# Mutating an antibody Fv against an HTH arsR-type domain-containing protein

Target, an HTH arsR-type domain-containing protein: MLNHADAIDRIFRALADPTRRGLIERLSAGPAAVGALAEPLDMSLAAVVQHVQVLQEAGLIRTEKVGRVRTCQLAPDAFEPIREWIDARRTPWESRLDALGEVLAERSEPDQE

Starting Fv: VH: QVQLVQSGAEVKKPGASVKVSCKASGYDIADYAMNWMRQAPGQGLEWMGWIAELVDVTKYADKFQGRVTFTLDTSISTAYMELSRLRSDDTAVYYCARGDLDDSALDYWGQGTLVTVSS VL: DVVMTQSPLSLPVTLGQPASISCRSSQSLLLEEDNNLLHWYLQKPGQSPQLLIYKASDRFSGVPDRFSGSGSGTDFTLKISRVEAEDVGVYYCMQALYSPLTFGQGTKLEIK

Modelled complex:
């Protein structure tokens, strides 16, 4: 079982590679077999399989057998750990703007119907 | 034990087709890629392409695109390579070989099938 | 296509002496930190090729330890520490990072 620091490290390491980012973008459009992922690339199957394994170990994709073919898809909530990490890096100014917006929304809530 | 046994030698005329079989034993052919190579007399090895059902891929080297077809029949653990519109320079020994999906190392090879194309 | 260049193409060796075969790739074969997708095969006279070394340096099952592979990126070497009569044949390197898979021209090892 990965601890939180290891999970974030695996995700960033997995996404540091432009090929793996391209695979993620393709899978955002829907599931695909490894062969379909490899089709537009000049890489061998072995190279694509290893990239898929890195993405899978980072929790970014999952694979399932659909019939006799193993299909890749984005994991649900795959990016949640890094989204949380990124959100925690918001500047104090951005946090103050959000708070001001909430106050302004409450005070300017219309009495009109 | 892993073993790949190919069909016997063939003599063909130009313009004909040939279908070479490769029967696997000792493993499930659905779990690996099957690669096809050929070797013309006195020449080096040439990769023709591969088929891997588990990951839904069939790839042909550009030189053979449009003339070659790979198929698998997993029920009898047999791979097939069919080459059409044969020419005299297709005379070669044709090999099947199992490729690991992780590294494409060709760890077990068939014994080879000599295909002779003569006018 | 990735071009694989072997040197020498003909390698006569005295029995019991070391032998070294070079393989150069037109592009890097390093996928990750230490994962080079470069494999070596031996084709003995009248036989199918057989895998010797995979991923540049890993010996395949049953291959004697007098065979070793080294190198990374674009430059690779197969070494035989003491050549035996059964080592005669043609040695091929093959890259497995790019499609199509490509072989070197072959190095014919003979006992002189």
């Amino acid at each position: 079982m990965l601890n939180h620091a290891d999970a974030i490290d695996r995700i960033f390491r997995a996404l540091a590679d432009p090929t793996r980012r391209g695979l993620i973008e393709r899978l955002s459009a829907g599931p695909a077999a490894v062969g379909a992922l490899a089709e537009p690339l000049d890489m061998s199957l072995a190279a694509v399989v290893q990239h898929v394994q890195v993405l899978q170990e980072a929790g970014l994709i999952r694979t399932e057998k659909v019939g006799r073919v193993r299909t890749c898809q984005l994991a649900p909530d795959a990016f949640e750990p890094i989204r949380e990490w990124i959100d925690a890096r918001r500047t104090p100014w951005e946090s103050r703007l959000d708070a001001l917006g909430e106050v302004l929304a409450e005070r300017s809530e219309p009495d009109q119907e | 034990q892993v073993q790949l046994v190919q069909s016997g030698a063939e003599v063909k005329k130009p313009g004909a087709s040939v279908k070479v079989s490769c029967k696997a034993s000792g493993y499930d052919i659905a779990d690996y890629a099957m690669n096809w190579m050929r070797q013309a007399p006195g020449q080096g090895l040439e990769w023709m392409g591969w088929i891997a059902e588990l990951v839904d891929v069939t790839k042909y080297a550009d030189k053979f695109q449009g003339r070659v077809t790979f198929t698998l029949d997993t029920s009898i653990s047999t791979a097939y390579m069919e080459l059409s519109r044969l020419r005299s320079d297709d005379t070669a020994v044709y090999y099947c070989a199992r490729g690991d999906l992780d590294d494409s190392a060709l760890d077990y090879w068939g014994q080879g099938t000599l295909v002779t194309v003569s006018s | 296509d990735v071009v694989m260049t072997q040197s020498p193409l003909s390698l006569p060796v005295t029995l019991g002496q070391p032998a070294s075969i070079s393989c150069r790739s037109s592009q890097s074969l390093l996928l990750e930190e230490d994962n080079n997708l470069l494999h070596w095969y031996l084709q003995k006279p009248g036989q199918s090729p057989q895998l010797l070394i995979y991923k540049a340096s890993d010996r395949f099952s049953g291959v004697p330890d007098r065979f070793s592979g080294s190198g990374s990126g674009t430059d690779f070497t197969l070494k035989i520490s003491r050549v035996e009569a059964e080592d005669v044949g043609v040695y091929y390197c093959m890259q497995a990072l790019y499609s199509p898979l490509t072989f070197g021209q072959g190095t014919k090892l003979e006992i002189k």

Binder residues carry the prefix H: (heavy chain) or L: (light chain), and target residues have none. Numbering is sequential along each chain and follows no antibody scheme. All structures and binding effects described here were computed, not measured.

In the starting model, the site centred on the target's D42–S44 loop and the helix that follows it. CDR-L3 hydrogen-bonded through its backbone to D42 and S44, while H:W50, H:V55, H:V57 and H:L101 gathered around L45. Further along the helix, L:L31 lay against A47 and Q50, and both L:N35 and H:D102 hydrogen-bonded to Q50. L:E32 formed a salt bridge with R20. CDR-H2 also covered V34, G35 and the R68–R70 stretch.

Step 1. H:D102L was predicted to be binding-neutral. The aspartate in CDR-H3 had hydrogen-bonded to Q53 and, through its backbone, to Q50. Leucine has no polar side-chain group and kept only the backbone bond. This suggested that the bond to Q53 was worth little on balance. The starting Fv remained the working design.

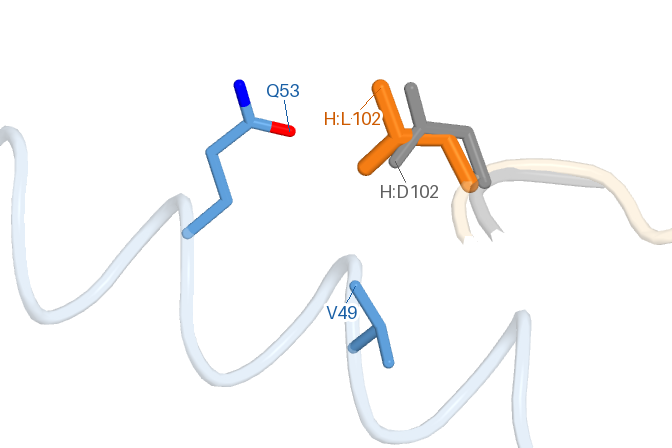
H:D102L beside V49 and Q53, with the old side chain in gray, the new one in orange and target residues in blue. The close-ups each come from a single predicted structure, whose polar contacts are dashed; only those that persist from model to model count as bonds in the text.

Step 2. Judged against the working design, H:E53L + H:S104G conferred improved predicted binding. In CDR-H2, H:E53 had rested against R68 and formed a salt bridge with it, whereas leucine only grazed R68 and V69. In CDR-H3, serine and glycine alike just brushed A46. The contacts did not explain the gain, and neither mutation could be credited alone. Both were carried forward.

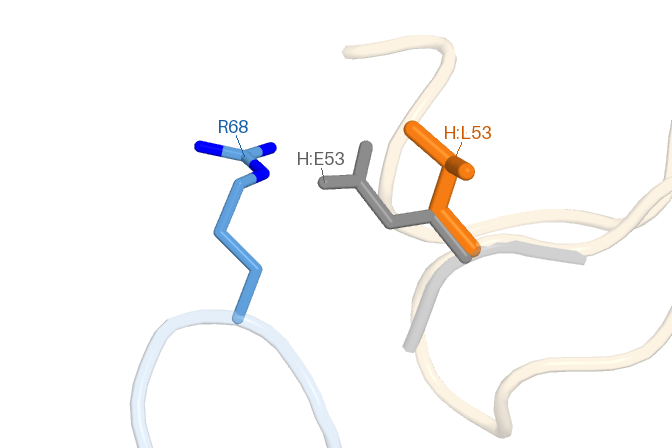
H:E53L with target residue R68.

Step 3. Put simply, L:L101A made the modelled Fv stick much less tightly. This CDR-L3 leucine had made only glancing contact with S44, and alanine made no lasting contact. Elsewhere, the L:S99 backbone bond to D42, the H:D102 bond to Q53 and the packing of H:D56 on V69 all disappeared, although H:D31 gained a salt bridge with K65. The leucine's bulk may have held the neighbouring loops in position. It was retained.

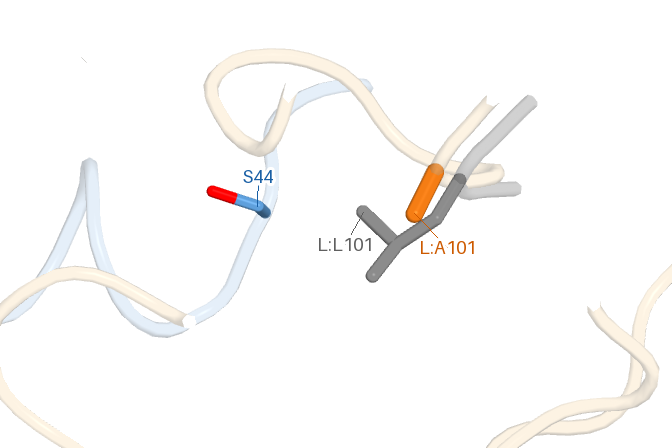
L:L101A with target residue S44.

Step 4. L:N35H + L:L101A was a large loss for predicted binding. In CDR-L1, histidine replaced the asparagine's hydrogen bond to Q50 with a faint contact. L:A101 again lost touch with the target, and the L:S99 bond to D42 again broke, while H:D31 and H:L54 picked up contacts with K65. Since L:L101A had been very costly alone, the histidine's share could not be judged. Neither mutation was kept.

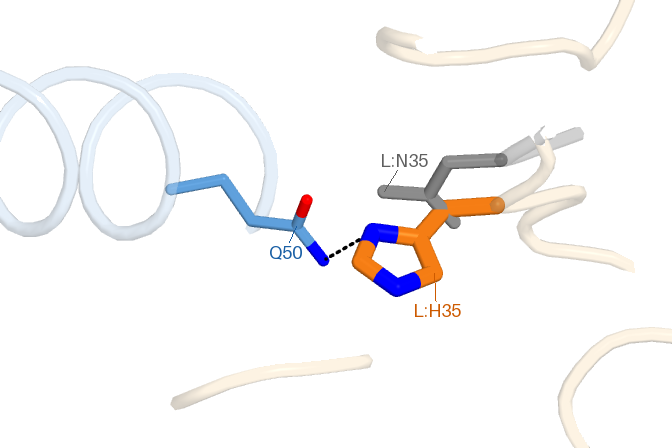
L:N35H with target residue Q50.

Step 5. Compared with the working design, L:L37N + L:L97G gave diminished computed binding. L:L37 in CDR-L1 had skimmed A47 and Q50. Asparagine there hydrogen-bonded to Q50, but L:N35 lost its own bond to that residue. In CDR-L3, glycine kept the backbone-to-backbone bond with S44 and dropped a second bond to it. L:E32 gained packing on V54. Lost hydrophobic bulk or a more flexible CDR-L3 could each have contributed, and the pair was discarded.

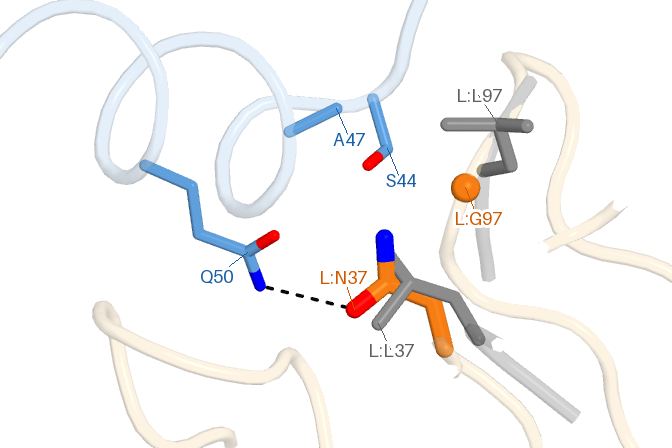
L:L97G and L:L37N with S44, A47 and Q50.

Step 6. H:V57L + L:L31Y was predicted to make the Fv stick less tightly. The larger H:L57 stayed on G35 and also reached E39. In CDR-L1, L:L31 had lain across A47, Q50 and H51. Tyrosine kept the last two and added hydrogen bonding to H51, but gave up A47. The new bonds perhaps failed to repay a poorer fit against the helix, though either mutation might have been responsible. Both were dropped.

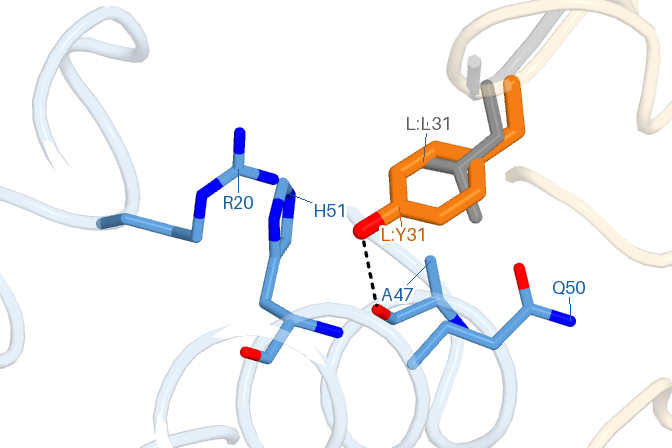
L:L31Y with R20, A47, Q50 and H51.

Step 7. L:L31V + L:Y98F was a loss for modelled binding. The shorter valine left A47 and scarcely reached Q50 and H51. In CDR-L3, phenylalanine brushed D42, M43 and S44 just as tyrosine had. New packing appeared for L:E32 on V54, L:L37 on A46 and L:L97 on A47. The looser fit of L:V31 seemed the likelier cause, although it was not tested alone. The working design stayed as it was.

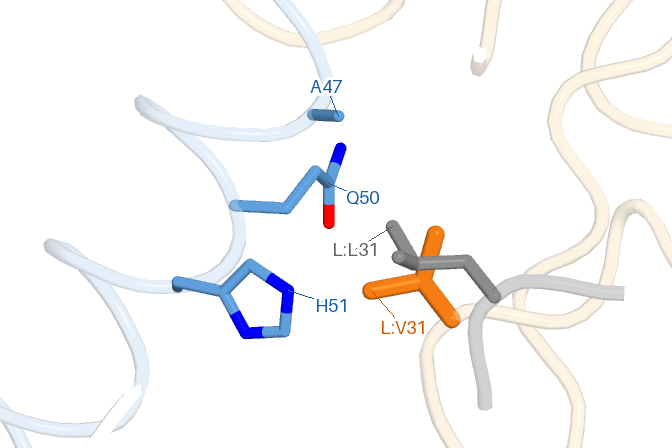
L:L31V with A47, Q50 and H51.

Step 8. Against the working design, H:D28N conferred no appreciable change in predicted binding. The CDR-H1 aspartate had formed a salt bridge with R68, and the uncharged asparagine held no stable contact with the target. Salt bridges open to solvent often contribute little because water competes for both charges, which may have applied here. The aspartate stayed.

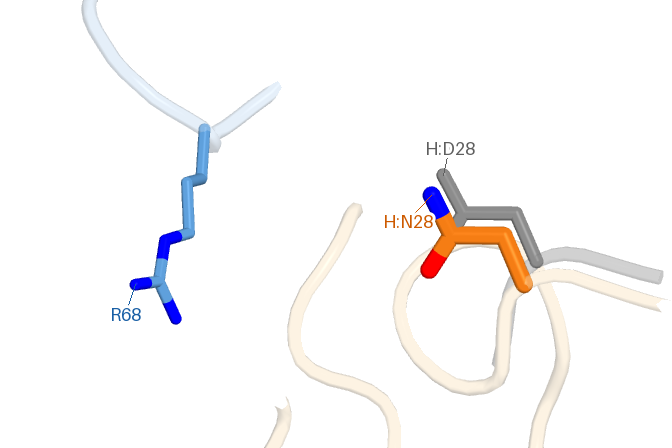
H:D28N with target residue R68.

Step 9. Put simply, H:D102K made the Fv stick more tightly in the prediction. Lysine kept the backbone bond to Q50 and lost the bond to Q53, just as leucine had in step 1. Removing the acid was therefore unlikely to be the whole explanation. Lysine's positive charge or longer reach may have helped, but no new contact showed this at the time. The mutation joined the working design.

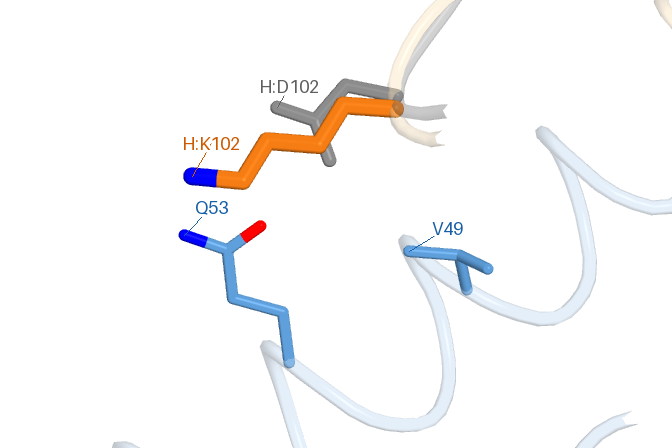
H:D102K with V49 and Q53.

Step 10. H:L53G was computed to be binding-neutral. Glycine gave up the leucine's marginal contacts with R68 and V69, and the rest of CDR-H2 adjusted. H:W50 exchanged S44 for G35 and A38, H:L54 gained packing on R68 but lost its backbone bond to R70, and H:V55 left V34. These changes apparently balanced out, suggesting that the leucine side chain was dispensable. The mutation was not adopted.

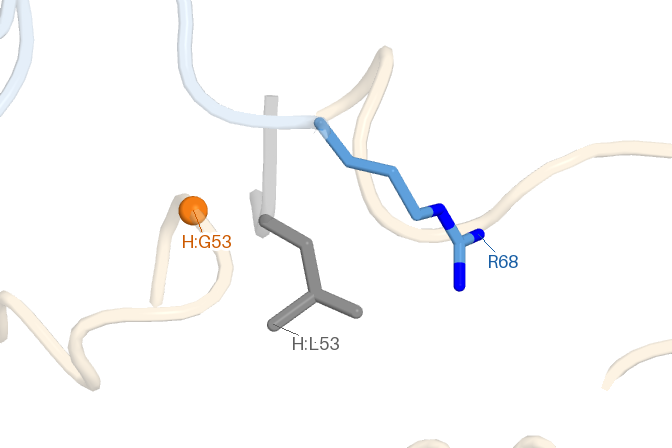
H:L53G with target residue R68.

Step 11. Judged against the working design, H:K102D + H:G104S conferred diminished predicted binding. Both mutations restored starting residues in CDR-H3. Aspartate regained the bond to Q53 and kept the backbone bond to Q50, while serine touched A46 as lightly as glycine had. The result agreed with step 9, where lysine was preferred despite losing that hydrogen bond, and left the serine's effect unresolved. H:K102 and H:G104 were retained.

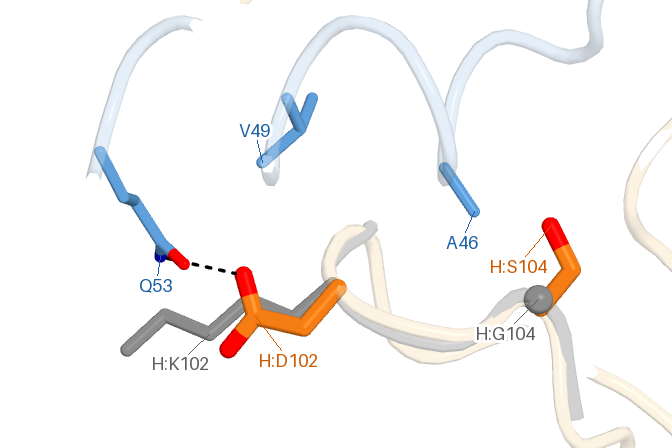
H:K102D and H:G104S with A46, V49 and Q53.

Step 12. L:L37R made the modelled Fv hold the target far less tightly. Arginine, like leucine, only skirted A46, A47 and Q50. However, both H:K102 and L:N35 lost their hydrogen bonds to Q50, while H:A30 gained packing on R68. A long, charged side chain probably fitted poorly where CDR-L1 and CDR-H3 converged on the helix, and disturbed its neighbours. The leucine was kept.

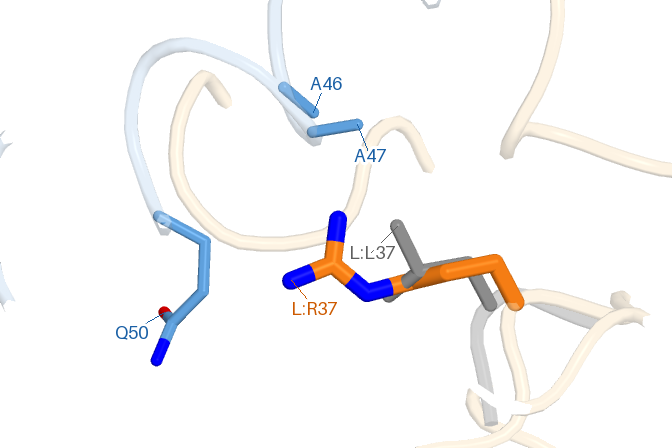
L:L37R with A46, A47 and Q50.

Step 13. H:D103H + L:E32W was neutral for predicted binding. In CDR-H3, histidine kept the aspartate's slight contacts with A46 and Q50. In CDR-L1, L:E32 had paired with R20 while sitting near the like-charged D17. Tryptophan gave up both the attraction and the repulsion, and lay on Q50, H51 and V54. This looked like an even trade, although the two mutations might also have offset each other. Neither was carried forward.

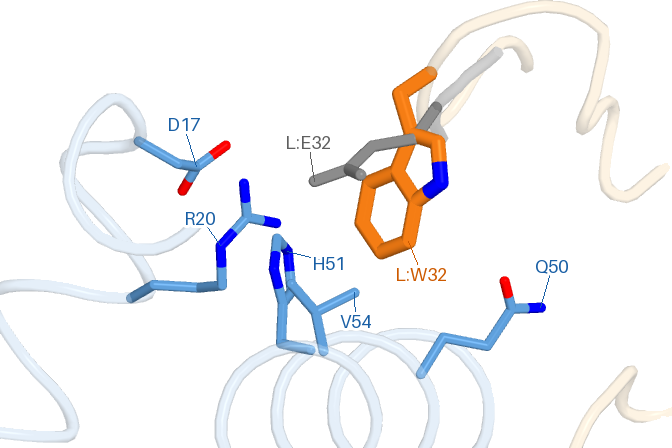
L:E32W with D17, R20, Q50, H51 and V54.

Step 14. Relative to the working design, H:L53Y + L:A96L weakened computed binding. H:Y53 packed against R68 and made a backbone hydrogen bond to it, where leucine had hardly reached. In CDR-L3, L:L96 preserved the alanine's backbone bond to S44. Elsewhere, L:L37 gained packing on A47 and L:E32 no longer sat near D17, but H:V55 lost its backbone bond to G35 and H:V57 left L45. Added bulk at either position may have shifted how the Fv sat. Both mutations were dropped.

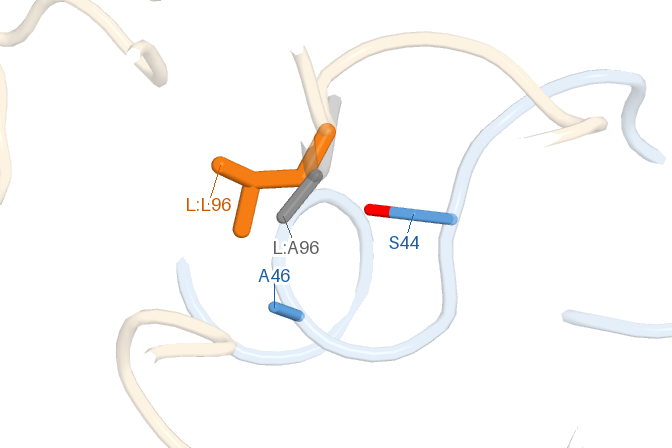
L:A96L with S44 and A46.

Step 15. Put simply, L:A96N was predicted to loosen the Fv's hold on the target. The backbone bond to S44 survived and H:V55 gained packing on G35, but H:W50 came away from S44 and H:V57 from L45. The L45 contact had also been lost in the variant carrying L:A96L. Together these results suggested that there was little room for a larger side chain, polar or not. Alanine stayed.

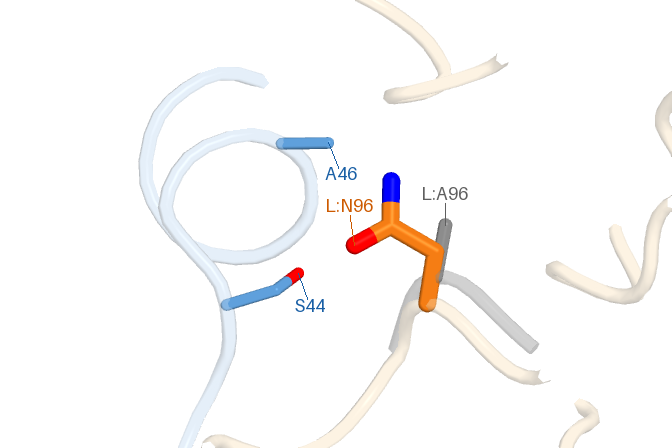
L:A96N with S44 and A46.

Step 16. H:D103T + L:S99A was a gain for predicted binding. Threonine grazed A46 and Q50 as aspartate had, and alanine in CDR-L3 preserved the serine's backbone bond with D42, so the contacts offered no explanation. Removing a charge at one position and a hydroxyl at the other might have lowered the cost of shedding water on binding, but neither mutation was tested alone. Both entered the working design.

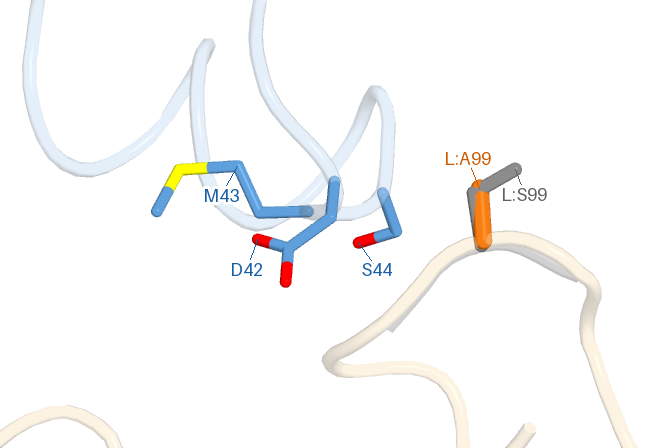
L:S99A with D42, M43 and S44.

Step 17. Judged against the working design, L:E32I left predicted binding about the same. Isoleucine exchanged the salt bridge with R20 for packing on Q50, H51 and V54, much as tryptophan had in step 13. The position seemed able to use either a charge pair or a hydrophobic contact to similar effect. The glutamate was retained.

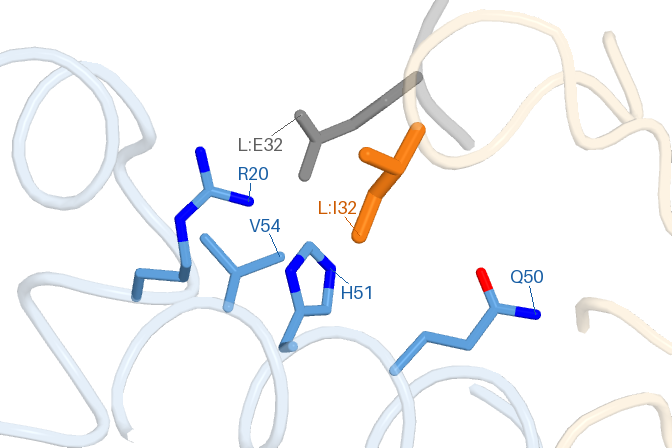
L:E32I with R20, Q50, H51 and V54.

The best design overall came from step 16 and carried H:E53L + H:D102K + H:D103T + H:S104G + L:S99A. Its predicted binding was far better than that of the starting Fv, and its interface was modelled with moderate confidence.

Final Fv: VH: QVQLVQSGAEVKKPGASVKVSCKASGYDIADYAMNWMRQAPGQGLEWMGWIALLVDVTKYADKFQGRVTFTLDTSISTAYMELSRLRSDDTAVYYCARGDLKTGALDYWGQGTLVTVSS VL: DVVMTQSPLSLPVTLGQPASISCRSSQSLLLEEDNNLLHWYLQKPGQSPQLLIYKASDRFSGVPDRFSGSGSGTDFTLKISRVEAEDVGVYYCMQALYAPLTFGQGTKLEIK

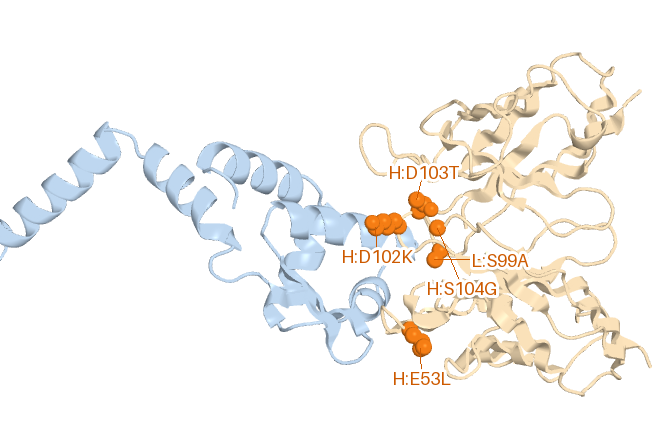
The whole final complex, with the target in pale blue, the binder in pale orange and side chains that differ from the start as orange spheres.

The predictions favoured a binder that surrounded L45 with hydrophobic side chains, here H:W50, H:V55, H:V57 and H:L101, and preserved backbone hydrogen bonds from CDR-L3 to D42 and S44 and from CDR-H2 to G35. Side chains with little direct contact appeared to support this arrangement: L:A96 did best left small, and L:L101 needed more bulk than alanine offered. Along the helix, the preferred designs kept L:L31 and L:L37 against A47, with L:N35 bonded to Q50.

In CDR-H3, the predictions preferred H:K102, which packed on Q53 in the final model, to aspartate or leucine. H:T103 with L:A99, and H:L53 with H:G104, were favoured as pairs. The salt bridges to R68 and R20 seemed replaceable, and L:E32 could give way to a hydrophobic residue.

The changes most strongly disfavoured were shortening L:L101 to alanine and putting arginine in place of L:L37. Enlarging L:A96 also did poorly, as did resizing L:L31, though the latter was tested only alongside other mutations. Overall, the predictions favoured preserving the fit around S44, L45 and Q50 over adding side-chain hydrogen bonds.